The target is Lymphocyte antigen 86.

Target sequence: MKGFTATLFLWTLIFPSCSGGGGGKAWPTHVVCSDSGLEVLYQSCDPLQDFGFSVEKCSKQLKSNINIRFGIILREDIKELFLDLALMSQGSSVLNFSYPICEAALPKFSFCGRRKGEQIYYAGPVNNPEFTIPQGEYQVLLELYTEKRSTVACANATIMCS
Starting binder: GDDDDVLSDDEYREAMEKLHEAIETGDDNVEEVFGEFGGSVIILSEDDDDVQLLNQFVYFIIYHVFIHIQ

The structures and the binding outcomes below all come from computer prediction; nothing here has been measured.

### Y12K with E46D

Engagement of the target by the Y12K, E46D variant is predicted to wane sharply against the starting design, which remains the reference. Binder residue Y12, on helix 1, packs against the target's W27, Q49, I73 and R75, and its side chain hydrogen-bonds to the backbone of D50 and I73. K12 loses all of this and sits near R75. Two positive charges side by side probably repel, and the binder's D9 also loses its salt bridge with R75. In a binder loop, D46 keeps E46's contact with the target's P125, so position 46 offers no obvious cause.

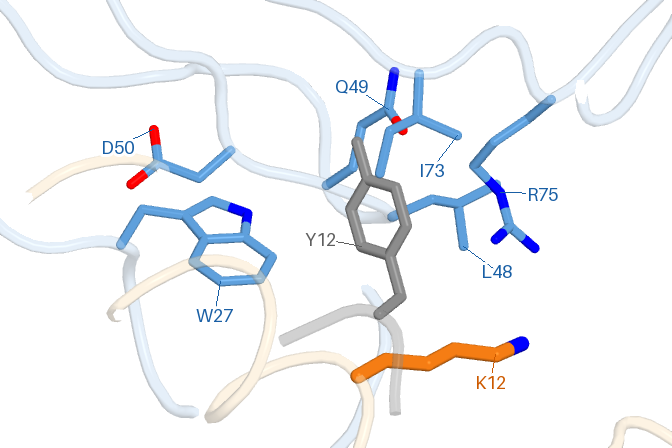
Close-up of Y12K beside target residues W27, Q49, D50, I73 and R75, with the old side chain in gray, the new one in orange and the target in blue. In every panel, a dashed line is a polar contact in that particular model; some don't hold up in repeat predictions, and the text doesn't count them.

### H20N with E46P

Checked H20N with E46P in silico; the pair looks like a binder upgrade, and both mutations join the reference. On helix 1, H20 hydrogen-bonds to the target's H30, D50 and the backbone of F51; N20 keeps only its packing on H30. In the loop, P46 holds E46's contact with P125 and adds Y122. An uncharged proline probably suits that greasy patch better than glutamate does, but the two mutations are not tested apart. Nearby, binder residue I23 also gains packing on F53 and a backbone hydrogen bond to S54.

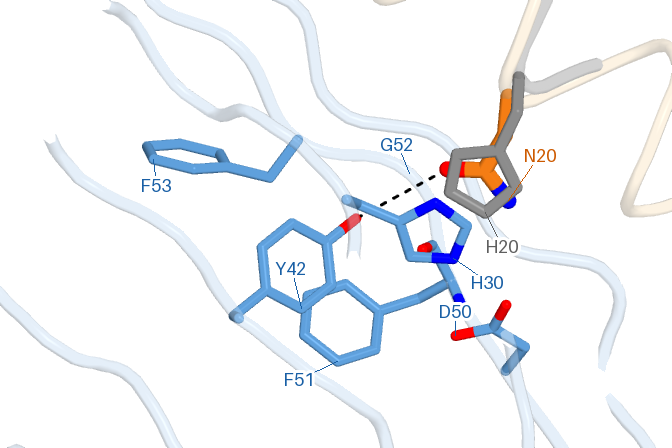
Close-up of H20N near target residues H30, D50 and F51.

### I43E with N55D

I43E with N55D is worth a look, because it is predicted to impair binding to the target; the reference stays put. I43 lies on the binder's strand and packs on the target's Y121, as E43 still does. On helix 3, D55 retains N55's contacts with V126 and N127. The visible losses are at neighbors: I23 leaves Y121, L44 leaves I120 and P46 leaves Y122. A charged side chain in place of a greasy one at 43 is a plausible cause, though the pairing leaves it unproven.

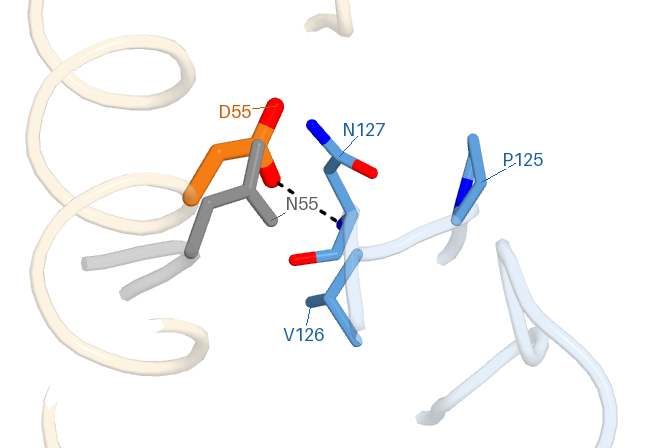
Close-up of N55D with target residues P125, V126 and N127.

### Y12Q with E24D

Engagement of the target by the Y12Q, E24D variant is expected to wane, so neither mutation is kept. Q12 still packs on the target's I73 and R75 and hydrogen-bonds to the backbone of I73, but it gives up W27, Q49 and the bond to D50's backbone. Without an aromatic ring, glutamine probably covers this patch less well. Farther along helix 1, E24 and D24 both touch the target only lightly, around H30 and S54.

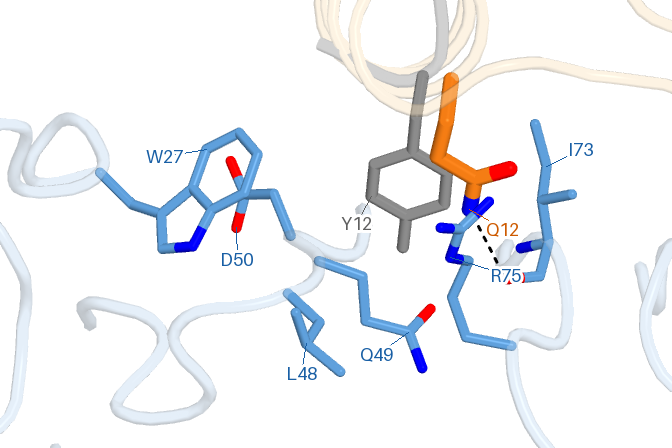
Close-up of Y12Q with target residues W27, Q49, D50, I73 and R75.

### A15W with I62Y

Checked A15W with I62Y in silico; the pair looks like a severe binder downgrade, and the reference is unchanged. On helix 1, A15 has only slight contact with the target's I73, and the much larger W15 gains nothing more. On helix 3, Y62 keeps I62's packing on P129 and adds N128 and F131. Elsewhere, I23 loses Y121, P46 loses P125 and Y59 loses N128. Crowding from the added bulk may be responsible, but the contacts do not show which mutation matters.

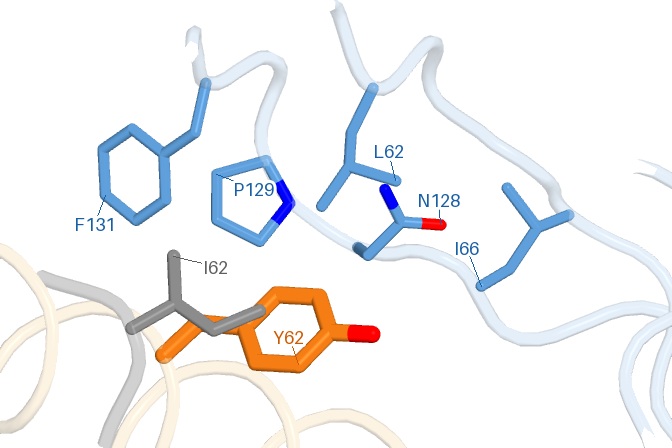
Close-up of I62Y next to target residues N128, P129 and F131.

### T25E with F57T

T25E with F57T is worth a look, because it is not predicted to move binding to the target much either way; the reference stands. T25, near the end of helix 1, has no steady target contact, and neither does E25. On helix 3, F57 packs on the target's F97, Y99 and I101, while the smaller, more polar T57 keeps only Y99. The contacts do not explain why so large a local loss appears to cost so little.

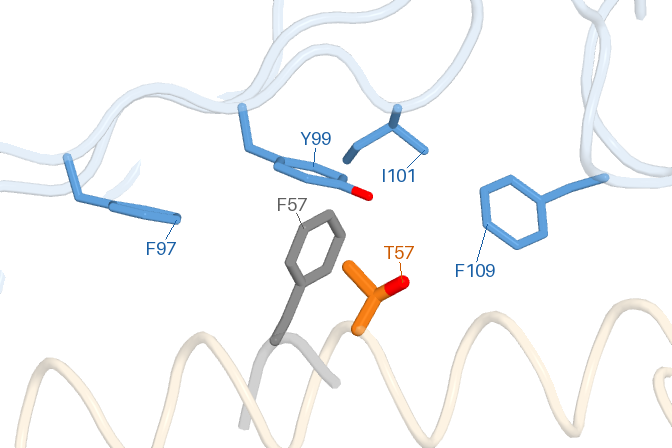
Close-up of F57T among target residues F97, Y99 and I101.

### S40K with L54F

Engagement of the target by the S40K, L54F variant is predicted to intensify, and both mutations are carried forward. In a binder loop, S40 hydrogen-bonds to the target's E118. K40 packs on E118 instead, keeps the backbone pairing with Q119, and lies near the like-charged R114. On helix 3, L54 has no steady contact, whereas F54 packs on F109 and F111. An added aromatic surface against two phenylalanines is a likely benefit, though S40K may contribute too.

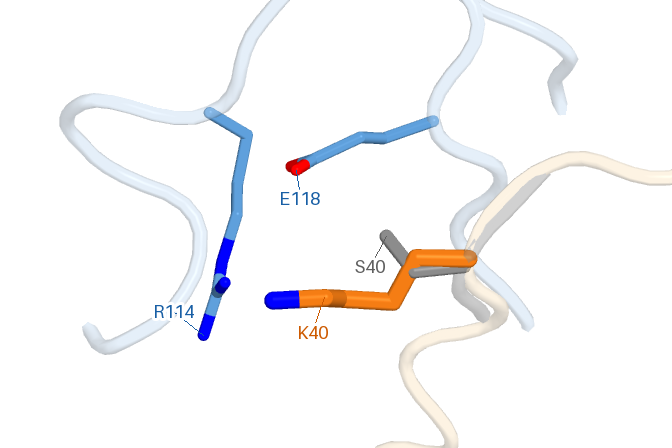
Close-up of S40K near target residues R114 and E118.

### L7F with L19M

Checked L7F with L19M in silico; the pair looks like a binder downgrade, and the reference remains. Both sites gain contact. In the loop before helix 1, F7 packs on the target's I73 and forms a backbone hydrogen bond to R75. On helix 1, M19 packs on G71, I72 and I73, which L19 only grazes. Elsewhere, V6 loses K116 and I23 loses its backbone hydrogen bond to R69. The contacts do not settle why the balance is unfavorable.

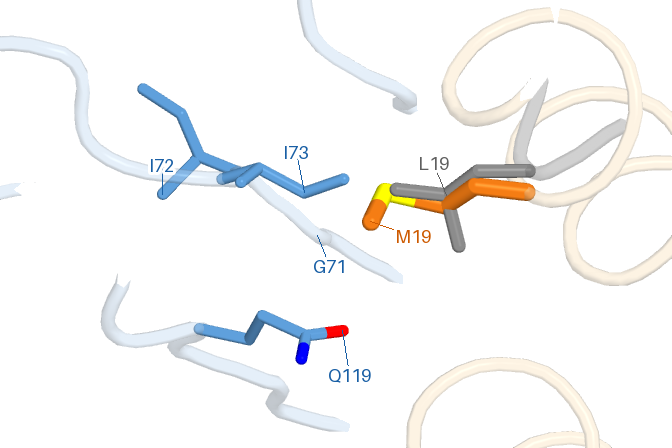
Close-up of L19M with target residues G71, I72 and I73.

### L19R with E24M

L19R with E24M is worth a look, because it is predicted to impair binding to the target severely; neither mutation is retained. Like L19, R19 makes only light contact, now spread over the target's Q49, D50, I72 and I73. Also on helix 1, M24 keeps E24's packing on H30 but loses its hydrogen bond there. Placing a charge beside two isoleucines probably hurts, as may the lost hydrogen bond; the pair cannot divide the blame.

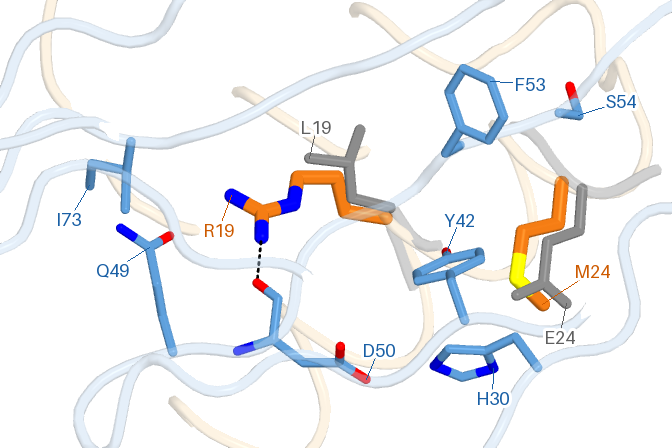
Close-up of L19R and E24M with target residues H30, Q49, D50 and I73.

### F37M with F57M

Engagement of the target by the F37M, F57M variant is expected to wane, leaving the reference as it is. On helix 2, F37 packs on the target's I73 and Q119; M37 keeps only I73. On helix 3, M57 holds F57's contact with Y99 and gains I101. The loss of aromatic surface at 37 is the likelier problem, but the mutations come together, and I23 also loses its backbone hydrogen bond to R69.

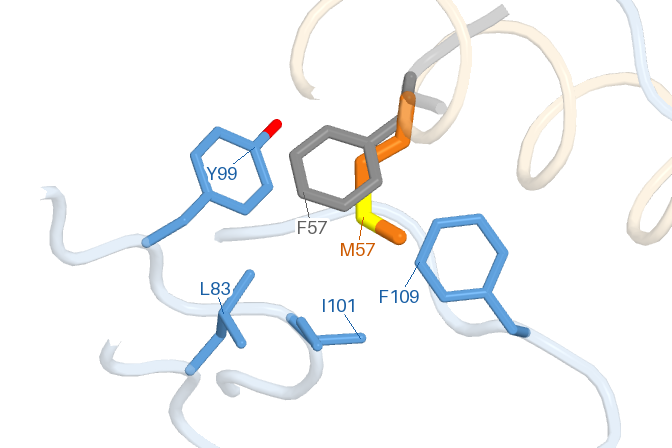
Close-up of F57M with target residues Y99 and I101.

### F34M with V65F

Checked F34M with V65F in silico; the pair looks like a binder upgrade, and both mutations enter the reference. On helix 2, M34 gives up F34's packing on the target's G71, holds Q119 and Y121, and gains a backbone hydrogen bond to Q119. On helix 3, V65 packs on L95, while F65 packs on L87. A larger greasy side chain at 65 plausibly suits this leucine-lined area, though the gain belongs to the pair.

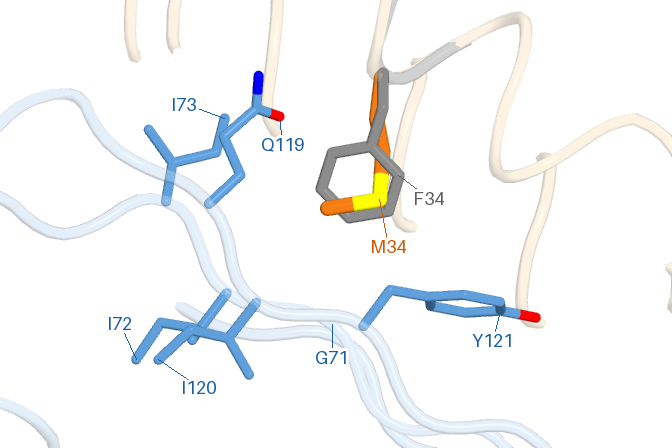
Close-up of F34M with target residues G71, Q119 and Y121.

### Y12H with H64S

Y12H with H64S is worth a look, because it is not predicted to shift binding to the target appreciably; the reference is kept. H12 still packs on the target's Q49, I73 and R75, but loses W27, and its side-chain hydrogen bond moves from the backbone of D50 to that of I73. Retaining an aromatic ring may be what preserves the fit. On helix 3, H64 and S64 alike only brush L95.

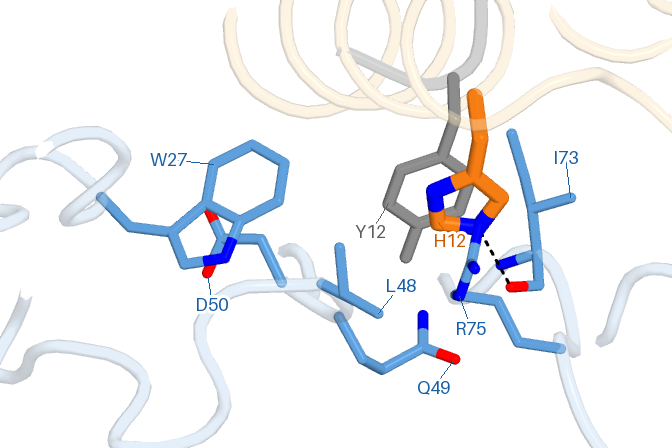
Close-up of Y12H with target residues W27, Q49, D50, I73 and R75.

### F66M with I69L

Engagement of the target by the F66M, I69L variant is predicted to persist almost unchanged, so the reference holds. On helix 3, M66 keeps F66's packing on the target's P129 and F131 but loses L62. Just beyond the helix, L69 retains all of I69's contacts: L87, P134 and Y138. Exchanging one greasy side chain for another probably preserves the character of this surface. Away from the mutations, G26, D27 and D28 lose their bonds to R69.

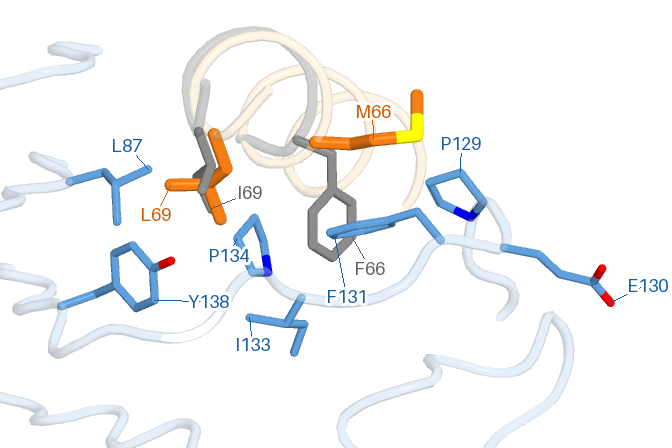
Close-up of F66M and I69L with target residues L87, P129, F131, P134 and Y138.

### D9W with F57L

Checked D9W with F57L in silico; the pair looks like a wash, and the reference does not change. On helix 1, D9 forms a salt bridge with the target's R75; W9 replaces it with packing on W27, L48 and R75. On helix 3, L57 keeps F57's contacts with F97 and Y99 but loses L83. New aromatic packing at 9 may offset the lost salt bridge, although R13 also loses its contacts with K25.

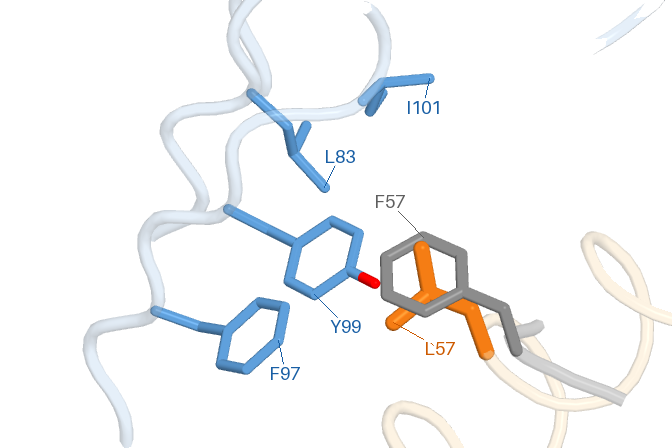
Close-up of F57L with target residues L83, F97 and Y99.

### N20D with I62R

N20D with I62R is worth a look, because it is predicted to impair binding to the target; neither mutation is adopted. On helix 1, D20 keeps N20's packing on H30 and gains a hydrogen bond to the backbone of G52, but sits near the like-charged D50. On helix 3, R62 keeps P129 and adds F131 and a hydrogen bond to the backbone of E130. Repulsion between D20 and D50 is a reasonable suspect, though Y59 also loses N127 and N128.

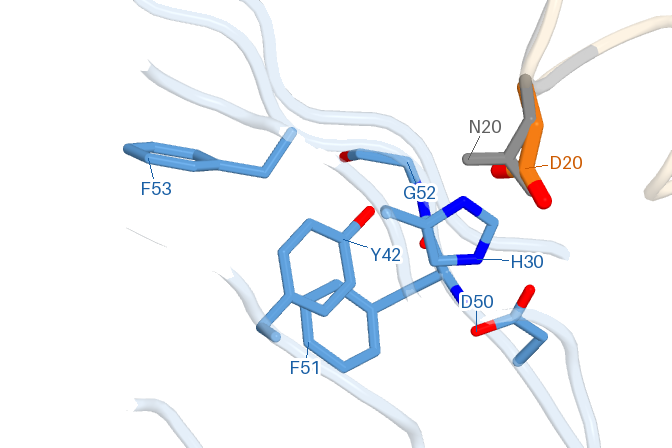
Close-up of N20D near target residues H30, D50 and G52.

### G26E with E31V

Engagement of the target by the G26E, E31V variant is expected to hold about level, and the reference is retained. In the loop after helix 1, E26 keeps G26's backbone hydrogen bond to the target's R69. On helix 2, V31 keeps E31's packing on Y121. Preserved contacts at both sites fit the flat outcome, even though D28 loses its salt bridge with R69.

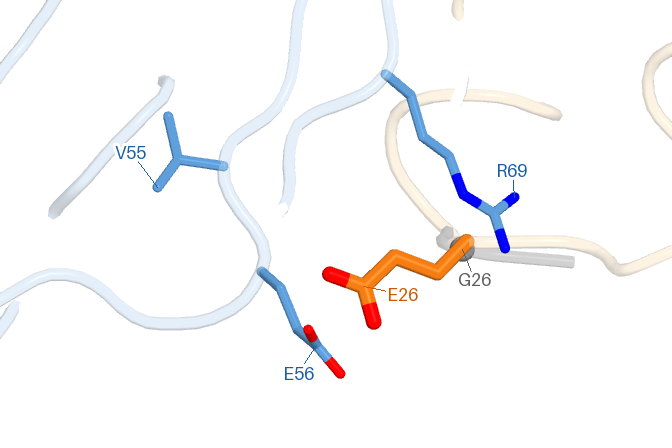
Close-up of G26E near target residues E56 and R69.

### G26Y with Y59T

Checked G26Y with Y59T in silico; the pair looks like a binder downgrade, and the reference stays in place. Y26 keeps the backbone hydrogen bond to the target's R69 and adds packing on E56 and R69. On helix 3, T59 still packs on P129 and hydrogen-bonds to the backbone of N127, but loses Y59's packing on N127 and N128. The smaller side chain at 59 is a plausible weakness. F54 also loses F109 and F111.

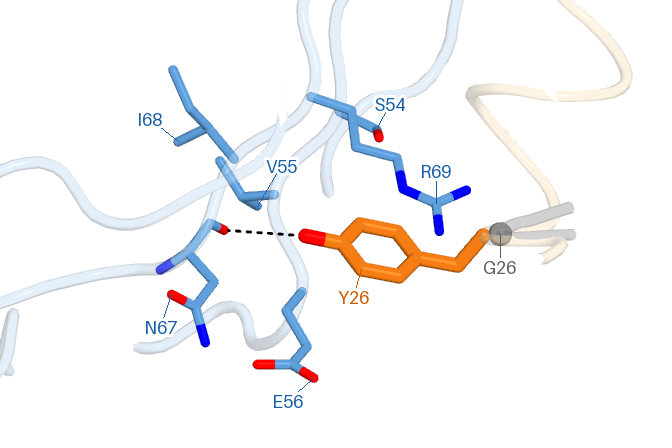
Close-up of G26Y with target residues E56 and R69.

### What this target wants from a binder

The best design carries H20N, E46P, S40K, L54F, F34M and V65F, and is predicted to bind far better than the starting design.

Final binder: GDDDDVLSDDEYREAMEKLNEAIETGDDNVEEVMGEFGGKVIILSPDDDDVQLFNQFVYFIIYHFFIHIQ

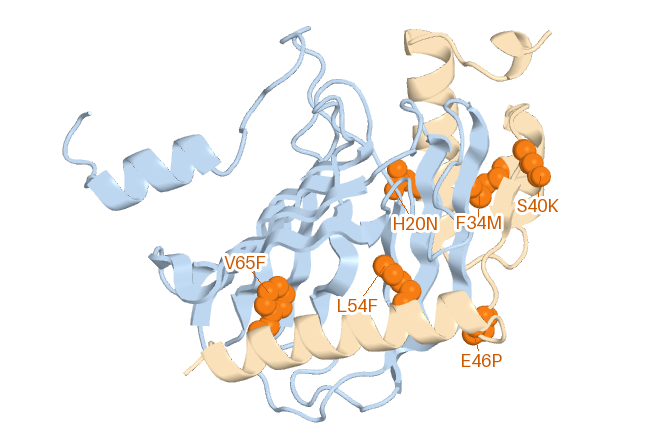
The whole final complex, with the target in pale blue, the binder in pale orange and the side chains that differ from the start shown as orange spheres.

The predictions favor an aromatic side chain at binder position 12, against the target's W27, I73 and R75: histidine roughly holds level, glutamine does worse and lysine much worse, each with a partner mutation. Position 20 seems best uncharged near D50. Position 19 is best left as leucine, since both variants that change it lose ground, the arginine one heavily.

On helix 3, greasy and aromatic side chains dominate. Phenylalanine at 54 meets F109 and F111, and phenylalanine at 65 meets L87. Position 57 looks tolerant, with threonine and leucine variants about level; the methionine variant falls, but it also changes F37. Positions 66 and 69 accept other greasy side chains. Proline at 46 suits P125 and Y122, while lysine at 40 and methionine at 34 belong to improved pairs whose credit cannot be divided.

What to avoid, with the same caution about paired mutations, is positive charge beside R75, negative charge beside D50, charge in greasy patches, and added bulk at position 15. It also seems wise to keep the binder strand's backbone pairing with Q119 and Y121, which the best design retains.